The target, a pyridoxamine 5'-phosphate oxidase family protein from Actinomycetota: MSIAVELSDLPDTLAPYPWGYLVTVGPDLRAHVLAVPTRFLGGTFLFEAGRSTRANAAARPEVTLVFPPIEPHGYSLLVDGSAVVHDAHIEVRPSTAVLHRPAITASE

The starting design, a 75-residue minibinder: SMRRYDFIVEAPESPELVMEDLREVFGERGIDVDVEETPEGVKLVAVLPADDEGRRQLYEGIAEALRRTPERLSQ

In silico complex, binder last:
Amino acid sequence: MSIAVELSDLPDTLAPYPWGYLVTVGPDLRAHVLAVPTRFLGGTFLFEAGRSTRANAAARPEVTLVFPPIEPHGYSLLVDGSAVVHDAHIEVRPSTAVLHRPAITASE
Amino acid sequence: SMRRYDFIVEAPESPELVMEDLREVFGERGIDVDVEETPEGVKLVAVLPADDEGRRQLYEGIAEALRRTPERLSQ
Repeated sequence: MSIAVELSDLPDTLAPYPWGYLVTVGPDLRAHVLAVPTRFLGGTFLFEAGRSTRANAAARPEVTLVFPPIEPHGYSLLVDGSAVVHDAHIEVRPSTAVLHRPAITASE
Repeated sequence: SMRRYDFIVEAPESPELVMEDLREVFGERGIDVDVEETPEGVKLVAVLPADDEGRRQLYEGIAEALRRTPERLSQ
């Protein structure tokens, strides 16, 4: 189940998510996941990132942040955005955001 | 249509626990995955629909498995 989130609502929507996972895609379409604290200021995210994550984001600036729920069965917040790589950190400008809850396929 | 996704999940302290949680989370969701330990981390291969929902299920499943496993990096 997906619920679209307006980017102007992101500061409030992010409030219950203390950390997330930055997904970057490298060579041969291999993705890396980096755990990051939630830091959203002035309409952008800012993360410290190592060489591999920065190299991926430099080569493929389309990235995704996944903020898992704190409560069981809650919604995850998924933010797609574009990365700008600096010396030791990555800035991510969001483009879309959704709240998503996966379907459970266990039998009834 | 379906797409093959290859993912490296860094799990320096507990690769066996990350693999178990990946299998459990995706199994609960009816998604077949192959996981194996590599020198670079835990490799996950999944075949999912080639659309936004498939991508979201993959990324969310990985995030949930990592949430269950205490592998978060220090900030």

The site consists mostly of target strands, bordered by loops carrying Pro68 and Pro102. The binder meets it chiefly with its first strand and second helix. Every structure and binding effect here is computed rather than measured. Each variant is made from, and compared with, the best design so far, the incumbent.

Should R29P with E53Y be considered a gain-of-binding variant?

Prediction: No, it loses binding. In the incumbent, Arg29 rests on target Pro102 and Glu53 hydrogen-bonds to target His100. The variant cannot be placed reliably. Proline may disturb the first helix, or tyrosine may suit His100 poorly, but neither effect is isolated.

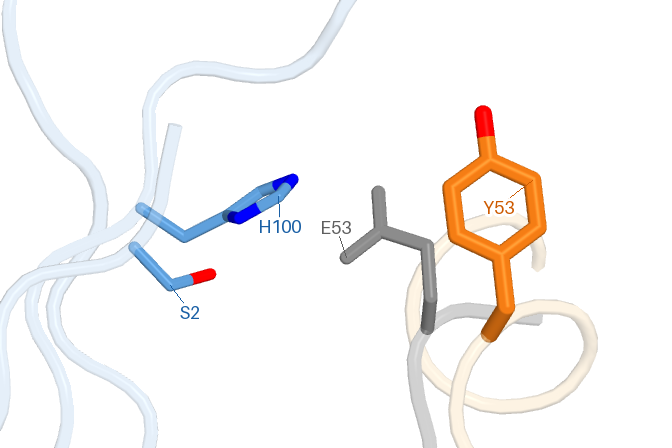
E53Y near target Ser2 and His100, with the old side chain gray, the new one orange and target residues blue. Here and below, any dashes link polar atoms that lie close in one sampled model; the discussion ignores those that don't recur across predictions.

How would E53S with R55Y change the binder's engagement with the target?

Prediction: It weakens engagement. Besides replacing Glu53, it removes binder Arg55, which hydrogen-bonds to target Thr64 and forms a salt bridge with Asp80. No dependable pose emerges, though losing that charge pair is a plausible cost.

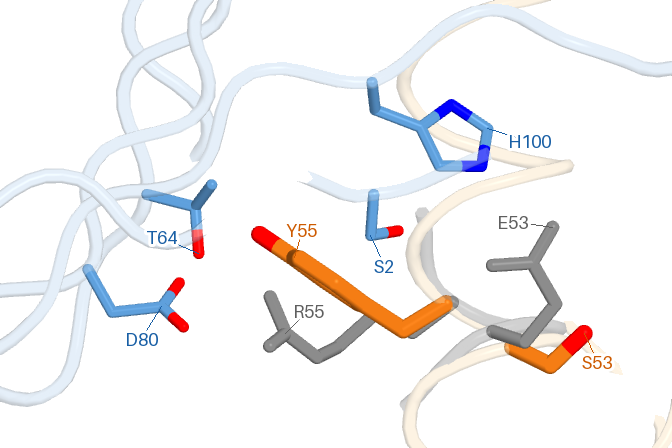
R55Y and E53S laid onto the earlier pose, with target Thr64, Asp80 and His100.

Is F7Y with I62R likely to hurt the interaction?

Prediction: Yes, it likely hurts it. Binder Phe7 lies against target Val23, Ala31 and Val33, and binder Ile62 grazes Val33. The new arrangement is uncertain, but both mutations bring polar groups toward a hydrophobic patch, which may accommodate them badly.

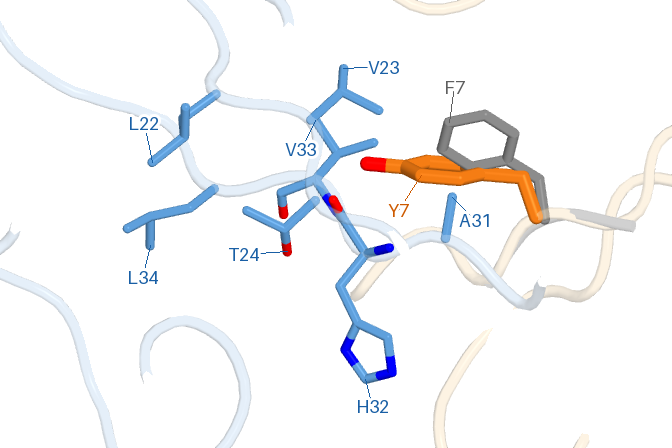
F7Y laid onto the earlier pose, with target Val23, Ala31 and Val33.

True or false: R29K would boost the binder's affinity.

Prediction: False; affinity stays about level. Lysine keeps the positive charge on the first helix but only brushes target Pro102, suggesting that arginine's fuller contact adds little. The starting design remains the incumbent.

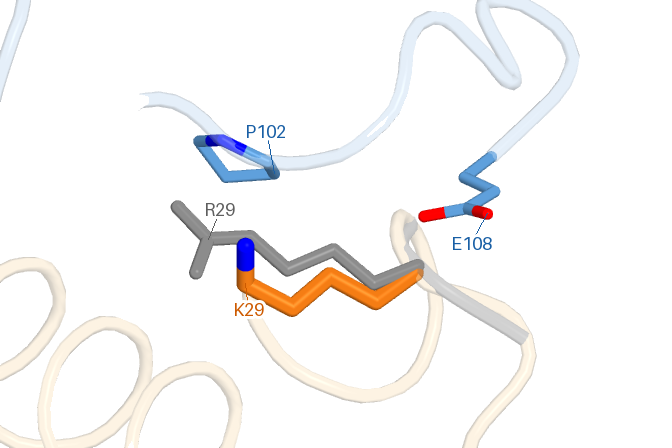
R29K near target Pro102 and Glu108, with the old binder laid onto the new pose.

True or false: with F7V, the binder no longer binds as well as the incumbent.

Prediction: False; it binds better now. Valine keeps the contact with target Ala31 and gives up Val23 and Val33, while neighboring binder Asp6 gains packing and a salt bridge with target Arg30. A compact residue that favors strands may help the first strand settle. F7V is carried forward.

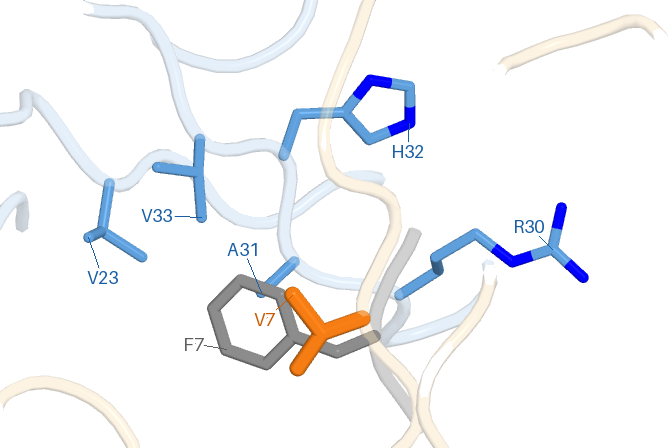
F7V with target Val23, Arg30, Ala31 and Val33.

Should L66P be considered a gain-of-binding variant?

Prediction: No, it loses binding. Leu66, in the binder's second helix, leans on target Tyr21. The variant's pose is unresolved, but proline lacks the backbone hydrogen a helix needs and probably costs both shape and packing.

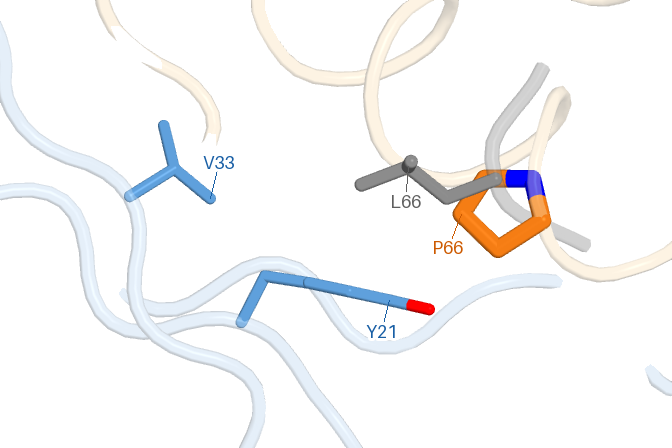
L66P with target Tyr21 and Val33.

How would P70R change engagement with the target?

Prediction: It strengthens engagement greatly. Binder Pro70 has no lasting target contact, whereas arginine lies against target Trp19. Binder Arg67 also settles onto target Pro68, although binder Glu60 loses its hydrogen bond to target Ser76. Arginine suits aromatic rings, and removing proline may also steady the second helix. This variant becomes the incumbent.

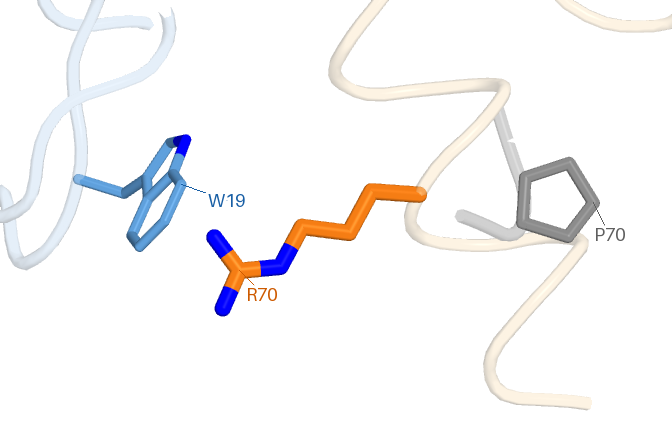
P70R beside target Trp19, with the old binder laid onto the new pose.

Would you expect Q57D with E60A to hurt the interaction?

Prediction: No, it should help. In the second helix, Gln57 only skims target His100, while Asp57 hydrogen-bonds to it and meets Pro102. Binder Ala60 keeps glutamate's contact with Pro102 but drops His100, and binder Tyr59 gains target Leu78. The acidic group may be better placed at 57, though neither mutation is tested alone. Both are kept.

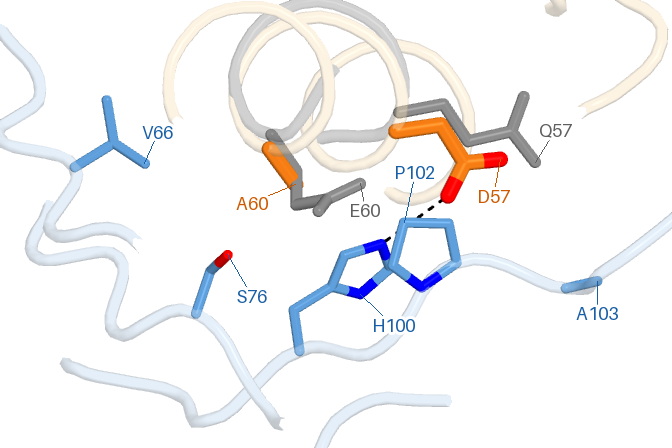
Q57D and E60A with target Ser76, His100 and Pro102.

True or false: R29L would raise affinity for the target.

Prediction: False; affinity stays roughly level. Like arginine, leucine touches target Pro102. A backbone hydrogen bond to target Thr105 appears, while binder Tyr59 loses target Leu78. These changes may offset each other, and Arg29 stays.

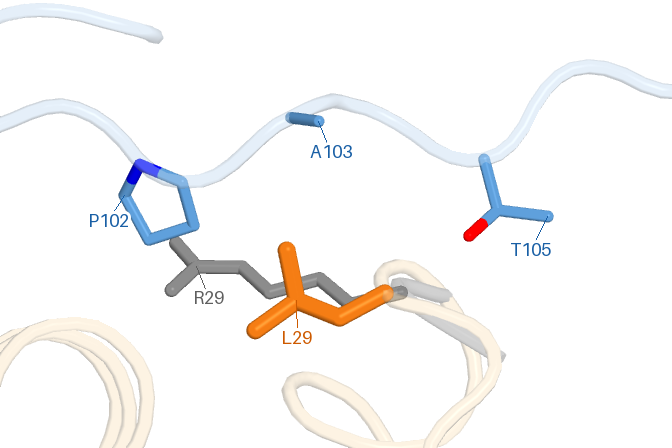
R29L with target Pro102, Ala103 and Thr105.

True or false: with E40R, the binder falls short of the incumbent.

Prediction: True, it binds less well. Glu40, in a binder loop, forms a salt bridge with target Arg30. Arginine gives that up for glancing contacts with target Asp28 and His32, and binder Glu10 loses a hydrogen bond to target Thr53. Reversing the charge beside Arg30 is the likely cause.

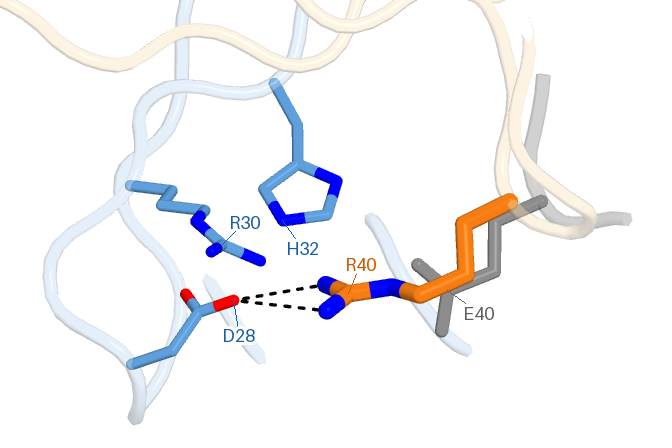
E40R with target Asp28, Arg30 and His32.

Should D6I count as a gain-of-binding variant?

Prediction: No, binding is about neutral. Isoleucine forfeits the salt bridge to target Arg30 but preserves the packing against it and the backbone hydrogen bond to target Ala31. Charge appears dispensable at this strand position, though the incumbent keeps Asp6.

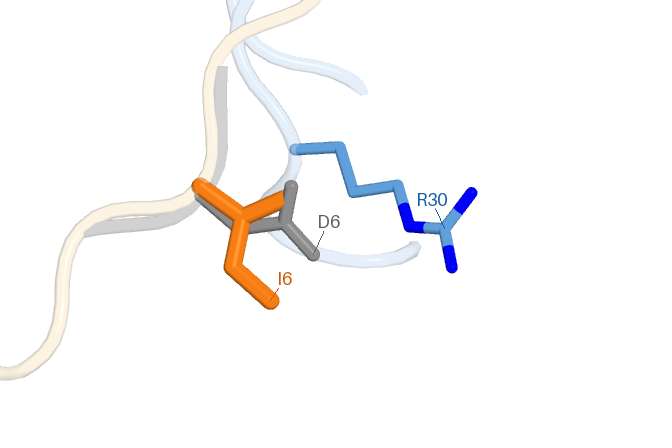
D6I beside target Arg30.

How would Y59F alter the binder's engagement?

Prediction: It weakens engagement. From the second helix, either ring contacts target Val23, Thr64, Val66 and Leu78. Only the hydroxyl is removed, and the contacts do not explain why it matters.

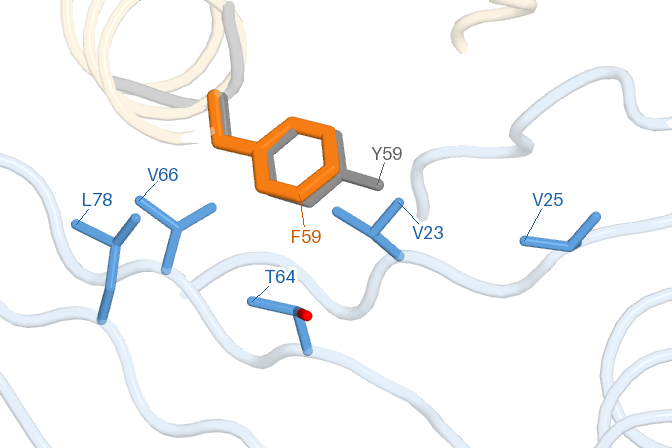
Y59F with target Val23, Thr64, Val66 and Leu78.

Could you tell me whether R29S with A63W is likely to hurt the interaction?

Prediction: Yes, it likely hurts it badly. Binder Ala63 nestles against target Tyr21, Val66 and Pro68, binder Arg29 meets target Pro102, and the variant yields no trustworthy pose. Since position 29 tolerates lysine and leucine, crowding by tryptophan is the stronger suspect, but serine may contribute.

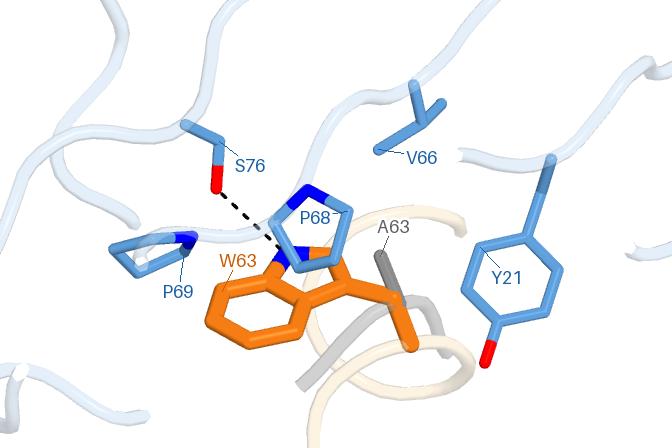
A63W with target Tyr21, Val66 and Pro68.

True or false: R55P would boost affinity.

Prediction: False; affinity drops sharply. Proline loses arginine's bonds to target Thr64 and Asp80 and finds no stable partner. Binder Glu10 and Tyr59 also let go of target Thr53 and Leu78, respectively, although binder Arg56 gains packing on target Ser2. A distorted second helix may compound the lost bonds.

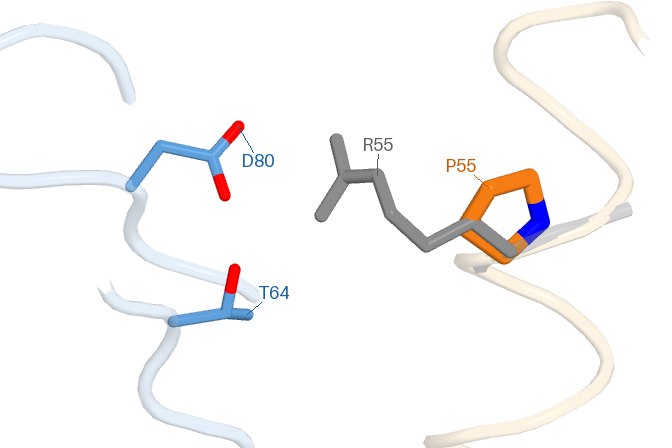
R55P with target Thr64 and Asp80.

True or false: with A60V and E64D, the binder no longer matches the incumbent.

Prediction: False; it binds about as well. Valine adds target Ser76, Leu78 and His100 to alanine's contact with Pro102, while binder Arg29 slips off Pro102. Binder Glu64 grazes target Pro68 and Pro69, and aspartate only Pro68. The added packing brings the pair no clear advantage, so the incumbent stands.

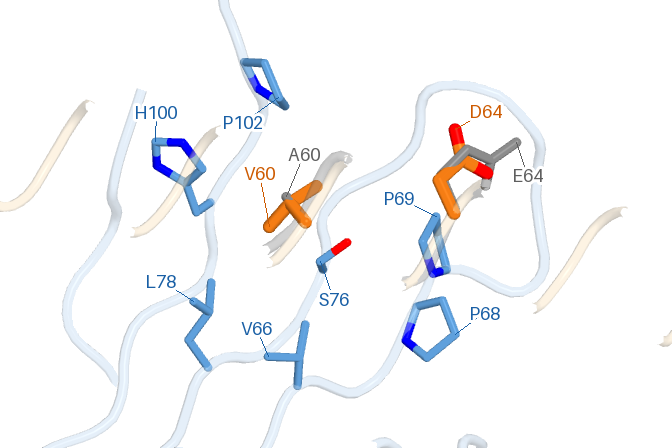
A60V and E64D with target Pro68, Ser76, Leu78, His100 and Pro102.

Should D6T with R56Y be considered a gain-of-binding variant?

Prediction: No, it loses binding. Threonine keeps the strand pairing but drops the salt bridge to target Arg30. Tyrosine retains arginine's packing on target Leu78, Val98 and His100, but touches Ser2 without the former hydrogen bond. Because D6I loses the same salt bridge harmlessly, R56Y seems the likelier cause, though it is not isolated.

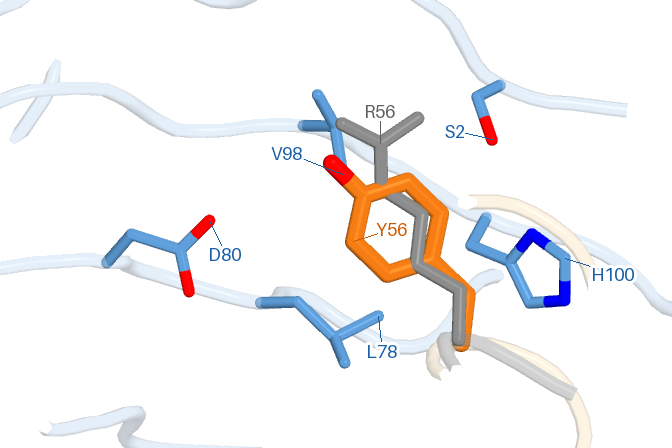
R56Y with target Ser2, Leu78, Val98 and His100.

The best design carries F7V, Q57D, E60A and P70R, and is predicted to bind far better than the start: SMRRYDVIVEAPESPELVMEDLREVFGERGIDVDVEETPEGVKLVAVLPADDEGRRDLYAGIAEALRRTRERLSQ

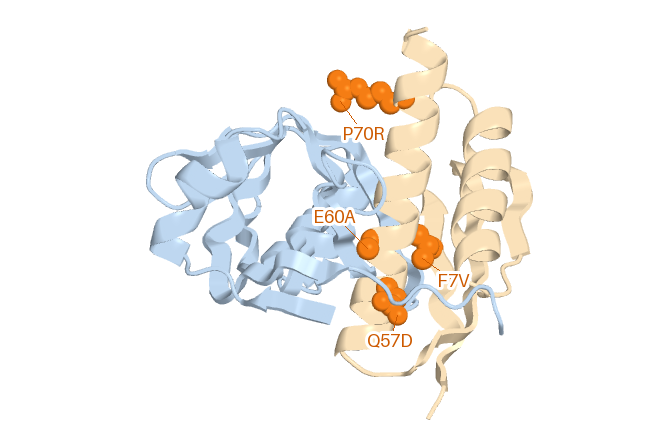
The final complex, with the target pale blue, the binder pale orange and side chains that differ from the start as orange spheres.

What does this target want from a binder? The predictions favor a first strand that pairs with the backbone of target Ala31 and Val33, with compact valine at binder position 7. They also favor an acidic loop residue at binder position 40, facing target Arg30.

Along the binder's second helix, they favor Arg55 for target Thr64 and Asp80, tyrosine over phenylalanine at 59, Leu66 against target Tyr21, and especially Arg70 against target Trp19. Binder Asp57 and Ala60 are favored as a pair near target His100 and Pro102. Support for keeping binder Arg56, hydrophobic Ile62 and small Ala63 is less direct, since it comes from double mutations.

Binder positions 6 and 29 appear more forgiving. The predictions argue against proline in the second helix, positive charge at 40 and, more tentatively, bulk at 63 or polar side chains facing target Val33.